# Side-chain substitutions in a nanobody designed against PqqD

The target is coenzyme PQQ synthesis protein D (PqqD) from Actinomycetes.

Target sequence: MERIEVDLHDRGNAAVLRLPPRRFPGVLIQGDSLSVLREDVELVRAALRAGDLVTAREWADHLGAELDALLGHYVAVLDRDGITLPFVRPPPPPGPTAGPAPDWAGDGG

Starting nanobody, numbered sequentially rather than by an antibody scheme: QLQLVESGGGLVQAGGSMRLSCAASRNILHYYVGWHRQAPGKQRELVAKISSFSTFYADSVKGRFTISRDNTKNTVYLQMNSLKVEDTAVYYCAAIDRRGYTRYWGQGTQVTVSS

A model of the two together, with the target as the first chain:
Amino acid sequence: MERIEVDLHDRGNAAVLRLPPRRFPGVLIQGDSLSVLREDVELVRAALRAGDLVTAREWADHLGAELDALLGHYVAVLDRDGITLPFVRPPPPPGPTAGPAPDWAGDGG
Amino acid sequence: QLQLVESGGGLVQAGGSMRLSCAASRNILHYYVGWHRQAPGKQRELVAKISSFSTFYADSVKGRFTISRDNTKNTVYLQMNSLKVEDTAVYYCAAIDRRGYTRYWGQGTQVTVSS
């Protein structure tokens, strides 16, 4: 086990911190959240294998919303702390249309 | 199998605040969890939902309501601020299995906003 000091920019579910000797901060994703992200990708893949493009698009839009939220959080933290972004500033994510996931699809409720 | 129990509803004056809780009988990490509401004579509508990193809000509540989650307590919250008479409804907690279309609904909690 190694102990090191880091620059901590944010504590939360998606903590933002810089590991020396890295130039820019990174985002720490908890292992359980990482497993859910992988599951979201598999839901897209499963829908594509089934030829269900509507469902595949809905899961892809949900995955996109998760990544947009993570990236938006990272950008906001670096802006707050006066750190130059290590990439071209992304455009704002599109507004919600029917929600990011097909939670209620299939039987309408 | 999954049981959801809502609490925190009641009577509140317009402009007031209220927090609803939804306690789940097991870990909800692999479920999408949200709040719906149904006013008298209207269809049930999605109010808010929460996943690992993102949230969704209906336009009618955006900026006034906040959904949050405490995974250590298997509980999802709906903080409702600046309440309006039109927010009067039965509020339902709902969860859906990420890999299926199995839905679990709570029994609902009445929220009444008086002018």

All structures and outcomes described here are computed predictions, not measurements.

## Trial 1: R103N

In the starting design, which is the first parent, R103 of CDR3 forms a salt bridge with target D107, rests against W104 and hydrogen-bonds to the backbone of W104 and A105. Asparagine is predicted to be tolerated, without advantage, so the parent is kept.

N103 makes no lasting contact, while binder K49 and F56 pick up contacts with the target loop around A98. Either these compensate, or the arginine's polar bonds are worth little.

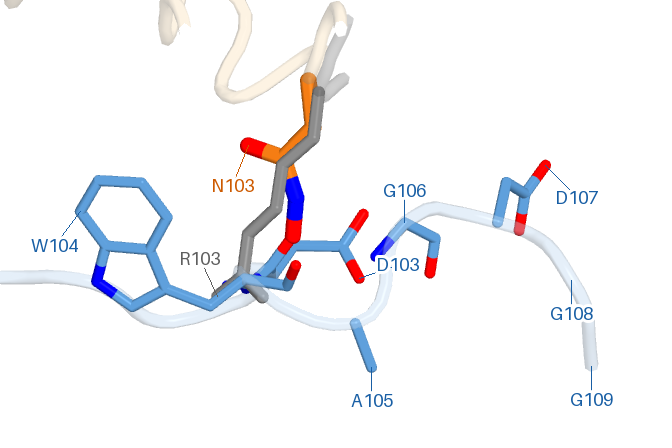
R103N beside target W104, A105 and D107, with the old side chain gray, the new one orange and target residues blue. These views use one predicted model apiece and draw its polar contacts as dashes; only those that persist from model to model count as bonds in the text.

## Trial 2: S54D + I96P

S54 in CDR2 hydrogen-bonds to target E66, and I96 in CDR3 lies against target W104. The predicted effect is strongly negative, and the pair is discarded.

The variant has no reliable binding pose. Aspartate may be repelled by E66, and proline may distort the base of CDR3, but their effects cannot be separated.

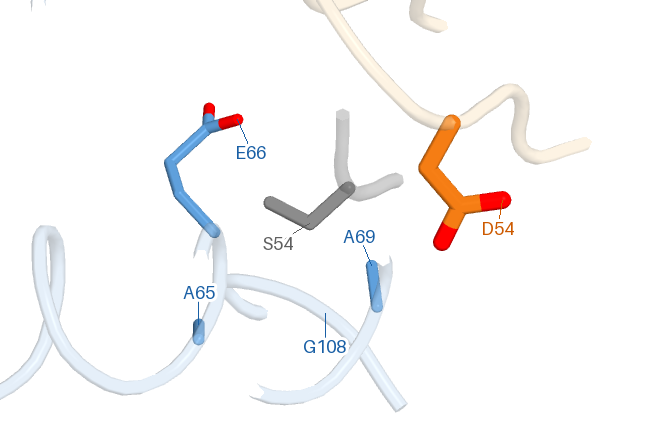
S54D with target A65, E66 and A69.

## Trial 3: Y101F

Y101 in CDR3 touches target A105. Removing its hydroxyl leaves predicted affinity essentially unchanged, and the parent stands.

F101 has no persistent partner on the target, which suggests that the A105 contact is dispensable.

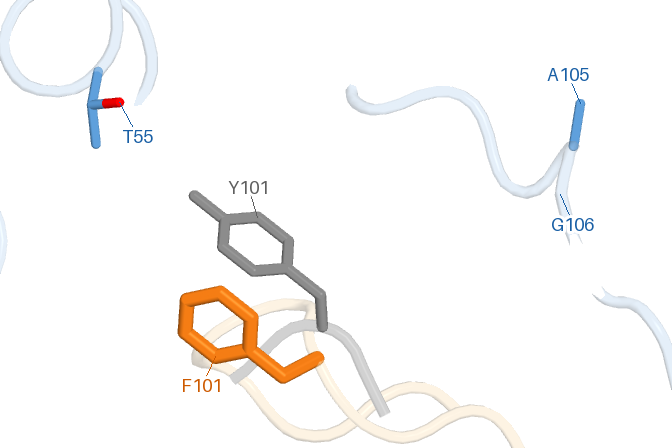
Y101F near target T55, A105 and G106.

## Trial 4: L29F + F53G

L29 in CDR1 meets target D32 and V36. F53 in CDR2 nestles among target A14, S33, L37, E66 and L70, with a backbone hydrogen bond to E66. Predicted binding is far weaker, and neither substitution is kept.

No dependable complex emerges. Deleting a ring with so many neighbors is a plausible cause, although the added bulk at position 29 may also contribute.

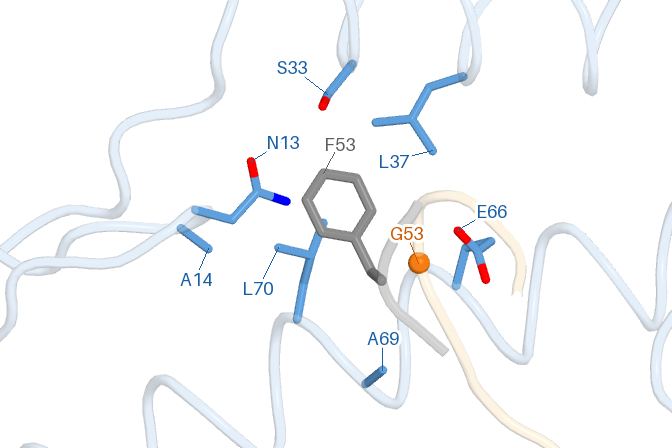
F53G, laid onto the parent's pose, among target A14, S33, L37, E66 and L70.

## Trial 5: S52L

S52 in CDR2 makes backbone hydrogen bonds with target N13 and E66. With leucine, predicted affinity increases, and this variant becomes the parent.

L52 lies against S33, V36 and L37 on a target helix. The likely benefit is burial of a largely nonpolar patch that serine is too small to cover. Elsewhere, binder K49 and F56 gain contacts with target A98, and binder R69 with N13, while F53 and S54 of CDR2 give up some packing.

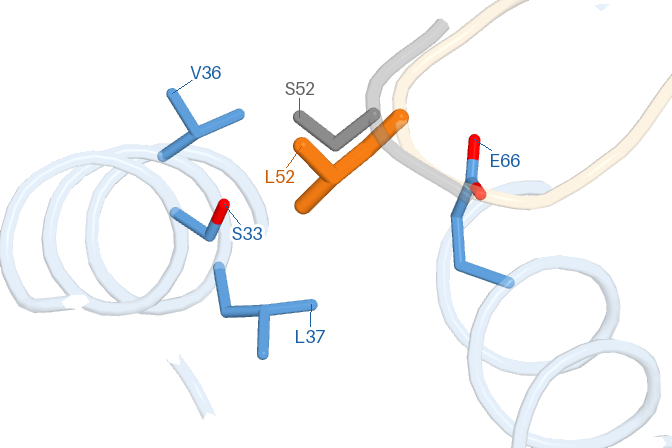
S52L with target S33, V36, L37 and E66.

## Trial 6: R99W

R99 in CDR3 rests against target E39. Tryptophan is predicted to be damaging, so arginine stays.

W99 contacts target E42, L43 and A46, farther along the helix. The bulky indole may fit this partly acidic surface too poorly to make up for leaving E39. Touching more residues does not by itself improve an interface.

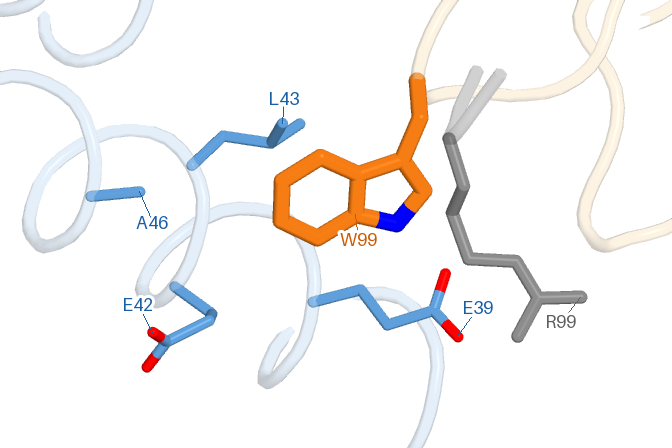
R99W beside target E39, E42, L43 and A46.

## Trial 7: R103L

In the current parent, binder R103 contacts target D107 and forms a salt bridge with it. The predicted effect of leucine is positive, and it is carried forward.

L103 settles against target W104, while binder K49 loses its bond to A98. Asparagine also gives up the salt bridge but brings no benefit, so the gain probably comes from nonpolar contact with the indole.

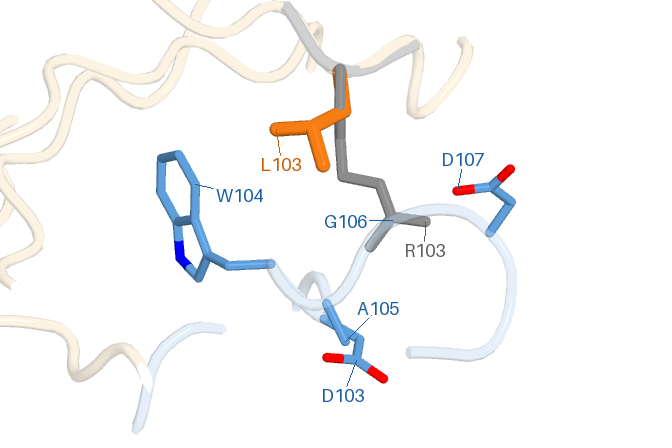
R103L with target W104, A105 and D107.

## Trial 8: Y32F + Y101F

Y32 in CDR1 touches target W59, H62, P102 and W104 and hydrogen-bonds to H62. Binder Y101 now touches P102 as well. Predicted binding is stronger with the two phenylalanines, and both enter the parent.

F32 retains W59, H62 and W104 without the hydrogen bond, F101 has no stable contact, and binder K49 regains its bond to target A98. Y101F alone is neutral in the earlier parent of trial 3, making Y32F the likelier source of the gain. Its aromatic surroundings may favor a ring with no hydroxyl to desolvate.

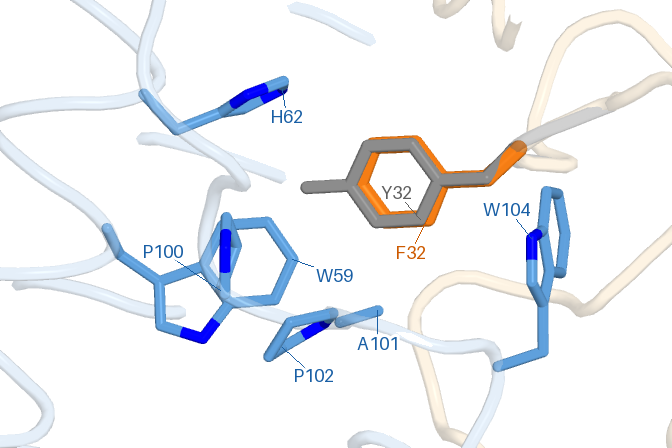
Y32F among target W59, H62, P102 and W104.

## Trial 9: F32V

Binder F32 spans target W59, H62 and W104. Predicted affinity decreases with valine, and phenylalanine is retained.

V32 reaches only W104. Binder F101 gains a contact with W59, but this apparently cannot replace a ring that meets all three aromatic side chains.

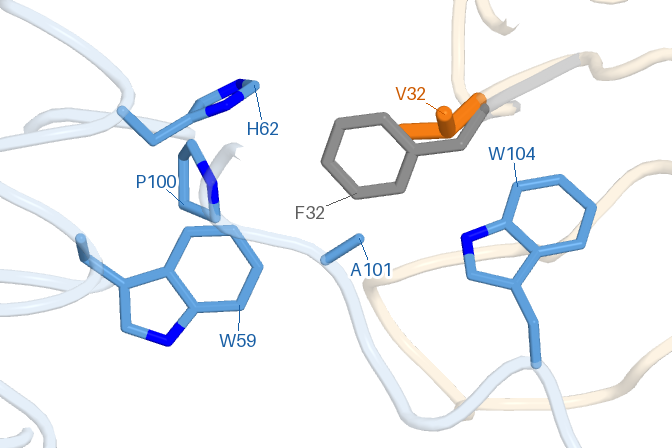
F32V with target W59, H62 and W104.

## Trial 10: F56M + R98Y

F56 in CDR2 lies on target T97 and A98. R98 in CDR3 forms salt bridges with target D40 and E66 and leans on W59. The pair is predicted to be severely damaging and is dropped.

M56 touches target P96 instead, and Y98 meets D40 with no charge to offer. Binder K49 and S54 also lose contacts. Losing the salt bridges is a likely cause, though F56M may share responsibility.

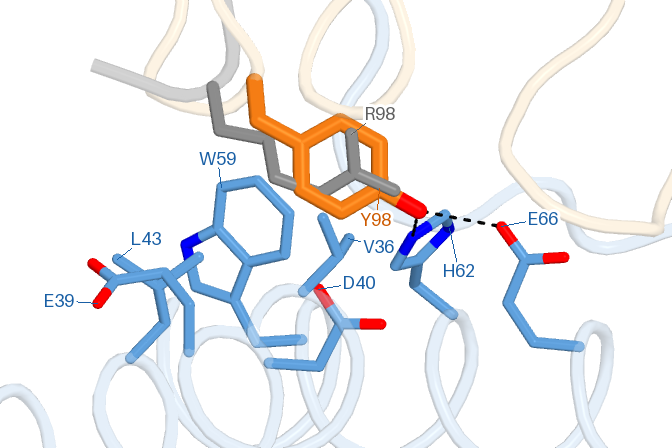
R98Y among target D40, W59 and E66.

## Trial 11: V33T + R99Y

V33 in CDR1 only grazes target W104, while binder R99 forms a salt bridge with target E39. The predicted effect is neutral, leaving the parent in place.

T33 remains marginal, and Y99 rests on target L43. Binder R98 gains contact with E39, while binder S54 and L103 lose packing. The salt bridge at position 99 thus seems replaceable, and the tryptophan result may reflect size or shape more than lost charge.

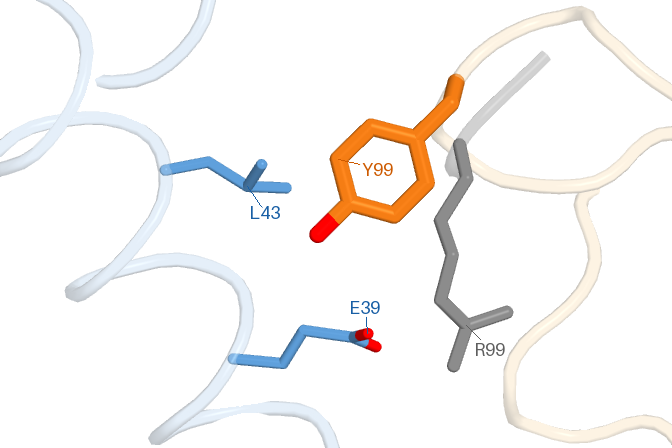
R99Y beside target E39 and L43.

## Trial 12: K49Y + R98S

K49 in CDR2 hydrogen-bonds to the backbone of target A98 and touches W104. Binder R98 pairs with target D40 and E66 and contacts W59. Predicted affinity decreases sharply, and the parent is kept.

Y49 lies against target P102 and W104, while S98 merely brushes W59 and H62. Binder F32 and S54 lose packing too. A second large loss involving R98 points toward its salt bridges, although it again changes alongside another residue.

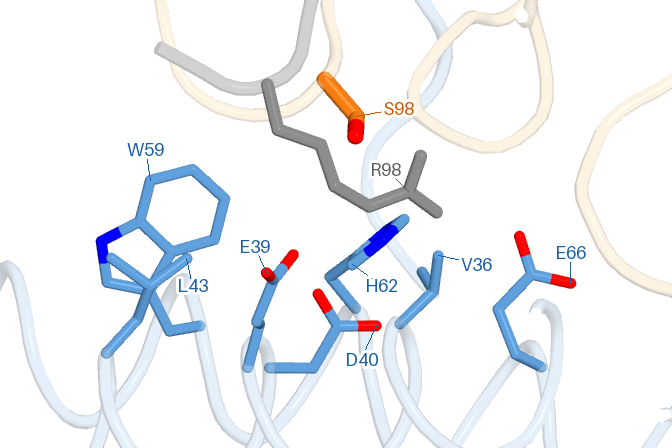
R98S with target D40, W59, H62 and E66.

## Trial 13: L52P + R98Y

Binder L52 covers target S33, V36 and L37 and makes a backbone hydrogen bond to E66, one of the acidic partners of binder R98. Together the substitutions have a strongly negative predicted effect and are rejected.

The model cannot place this variant with confidence. Tyrosine removes the charge, and proline lacks a backbone NH and may reshape CDR2. A pose survives R98Y in trial 10, which suggests that proline adds harm of its own.

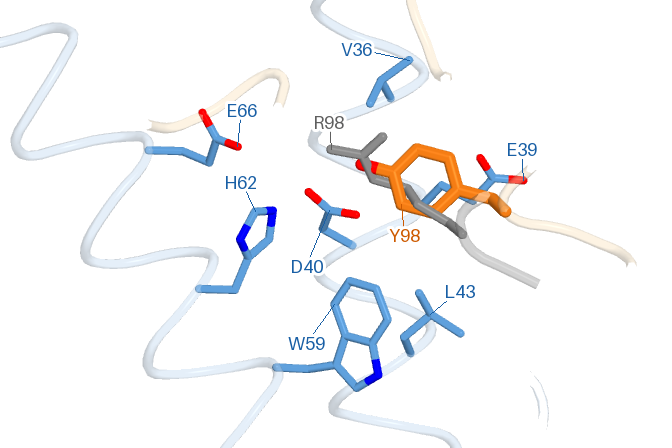
R98Y, superimposed on the parent's pose, near target D40, W59 and E66.

## Trial 14: L52K

Here binder L52, which sits on target S33, V36 and L37, changes alone. Lysine makes predicted binding far weaker, so leucine remains.

There is no trustworthy pose from which to read contacts. Placing a charge against V36 and L37 is probably costly, consistent with the preference for leucine over serine.

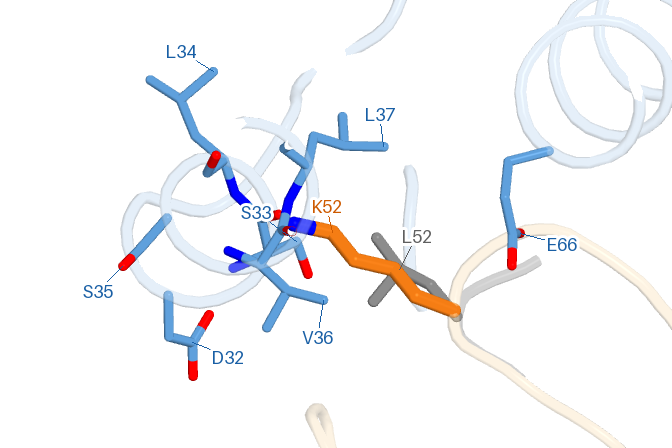
L52K, laid onto the parent's pose, beside target S33, V36, L37 and E66.

## Trial 15: L29V + G100S

Binder L29 touches target D32, S33 and V36, whereas G100 in CDR3 has no regular partner. The pair is predicted to be tolerated but offers no gain and is not adopted.

V29 keeps only D32, and S100 makes no lasting contact. The longer reach of leucine appears to matter little.

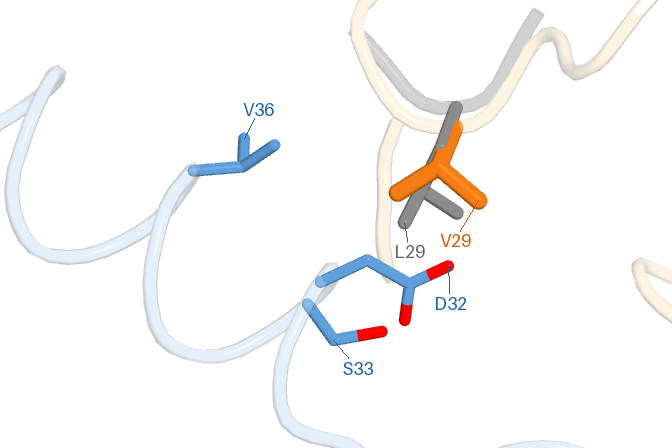
L29V with target D32, S33 and V36.

## Trial 16: L29Y

Tyrosine now replaces binder L29, next to the same target residues, D32, S33 and V36. The predicted effect is negative, and the parent keeps leucine.

Y29 still touches D32 and V36. The contacts do not explain the result, since valine also loses S33 without apparent penalty. A large, rigid ring may be harder to accommodate.

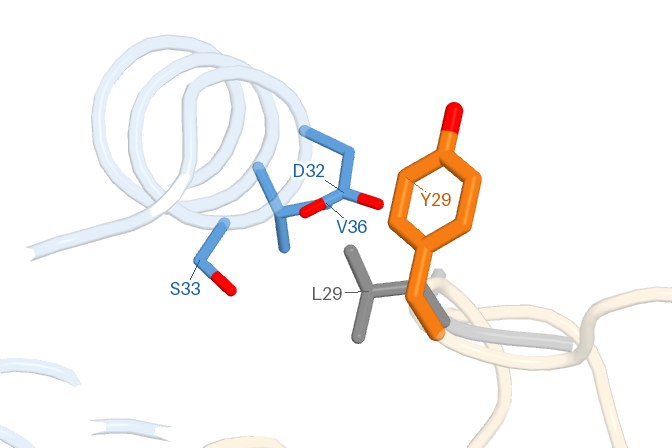
L29Y with target D32, S33 and V36.

## The final design

The best design is the parent established in trial 8, which carries Y32F + S52L + Y101F + R103L. Its predicted binding is far stronger than that of the start, and its interface is modelled with confidence.

Final sequence: QLQLVESGGGLVQAGGSMRLSCAASRNILHYFVGWHRQAPGKQRELVAKISLFSTFYADSVKGRFTISRDNTKNTVYLQMNSLKVEDTAVYYCAAIDRRGFTLYWGQGTQVTVSS

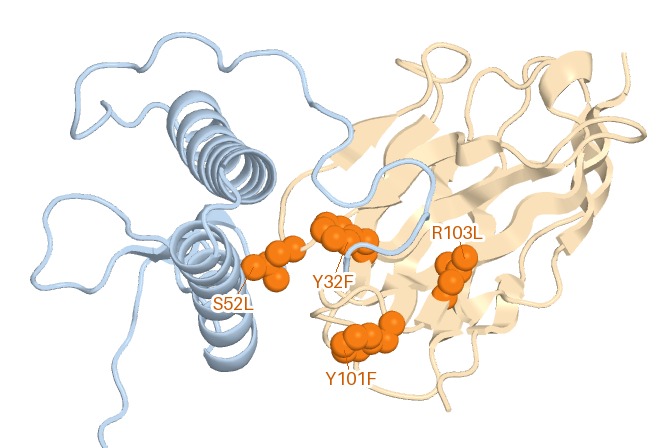
The final complex, with the target pale blue, the binder pale orange and side chains that differ from the start as orange spheres.

## What the target wants from a binder

The predictions favor nonpolar side chains at three binder positions: leucine at 52 against target V36 and L37, phenylalanine at 32 among target W59, H62 and W104, and leucine at 103 against W104. Binder H36, K49 and I96 also surround that tryptophan.

They also favor keeping partners for the target's acidic residues. Binder R98 bridges D40 and E66, and binder residues 51 to 54 hydrogen-bond to E66, with the F53 ring covering target L37 and L70. The support for retaining binder F53, S54, I96 and R98 comes only from contacts and paired substitutions.

The binder has more freedom elsewhere. Position 29 accepts leucine or valine, 99 accepts arginine or tyrosine, and 101 accepts tyrosine or phenylalanine. The predictions disfavor lysine at 52, valine at 32, tyrosine at 29 and tryptophan at 99, along with every tested pair that removes R98 or F53 or introduces proline.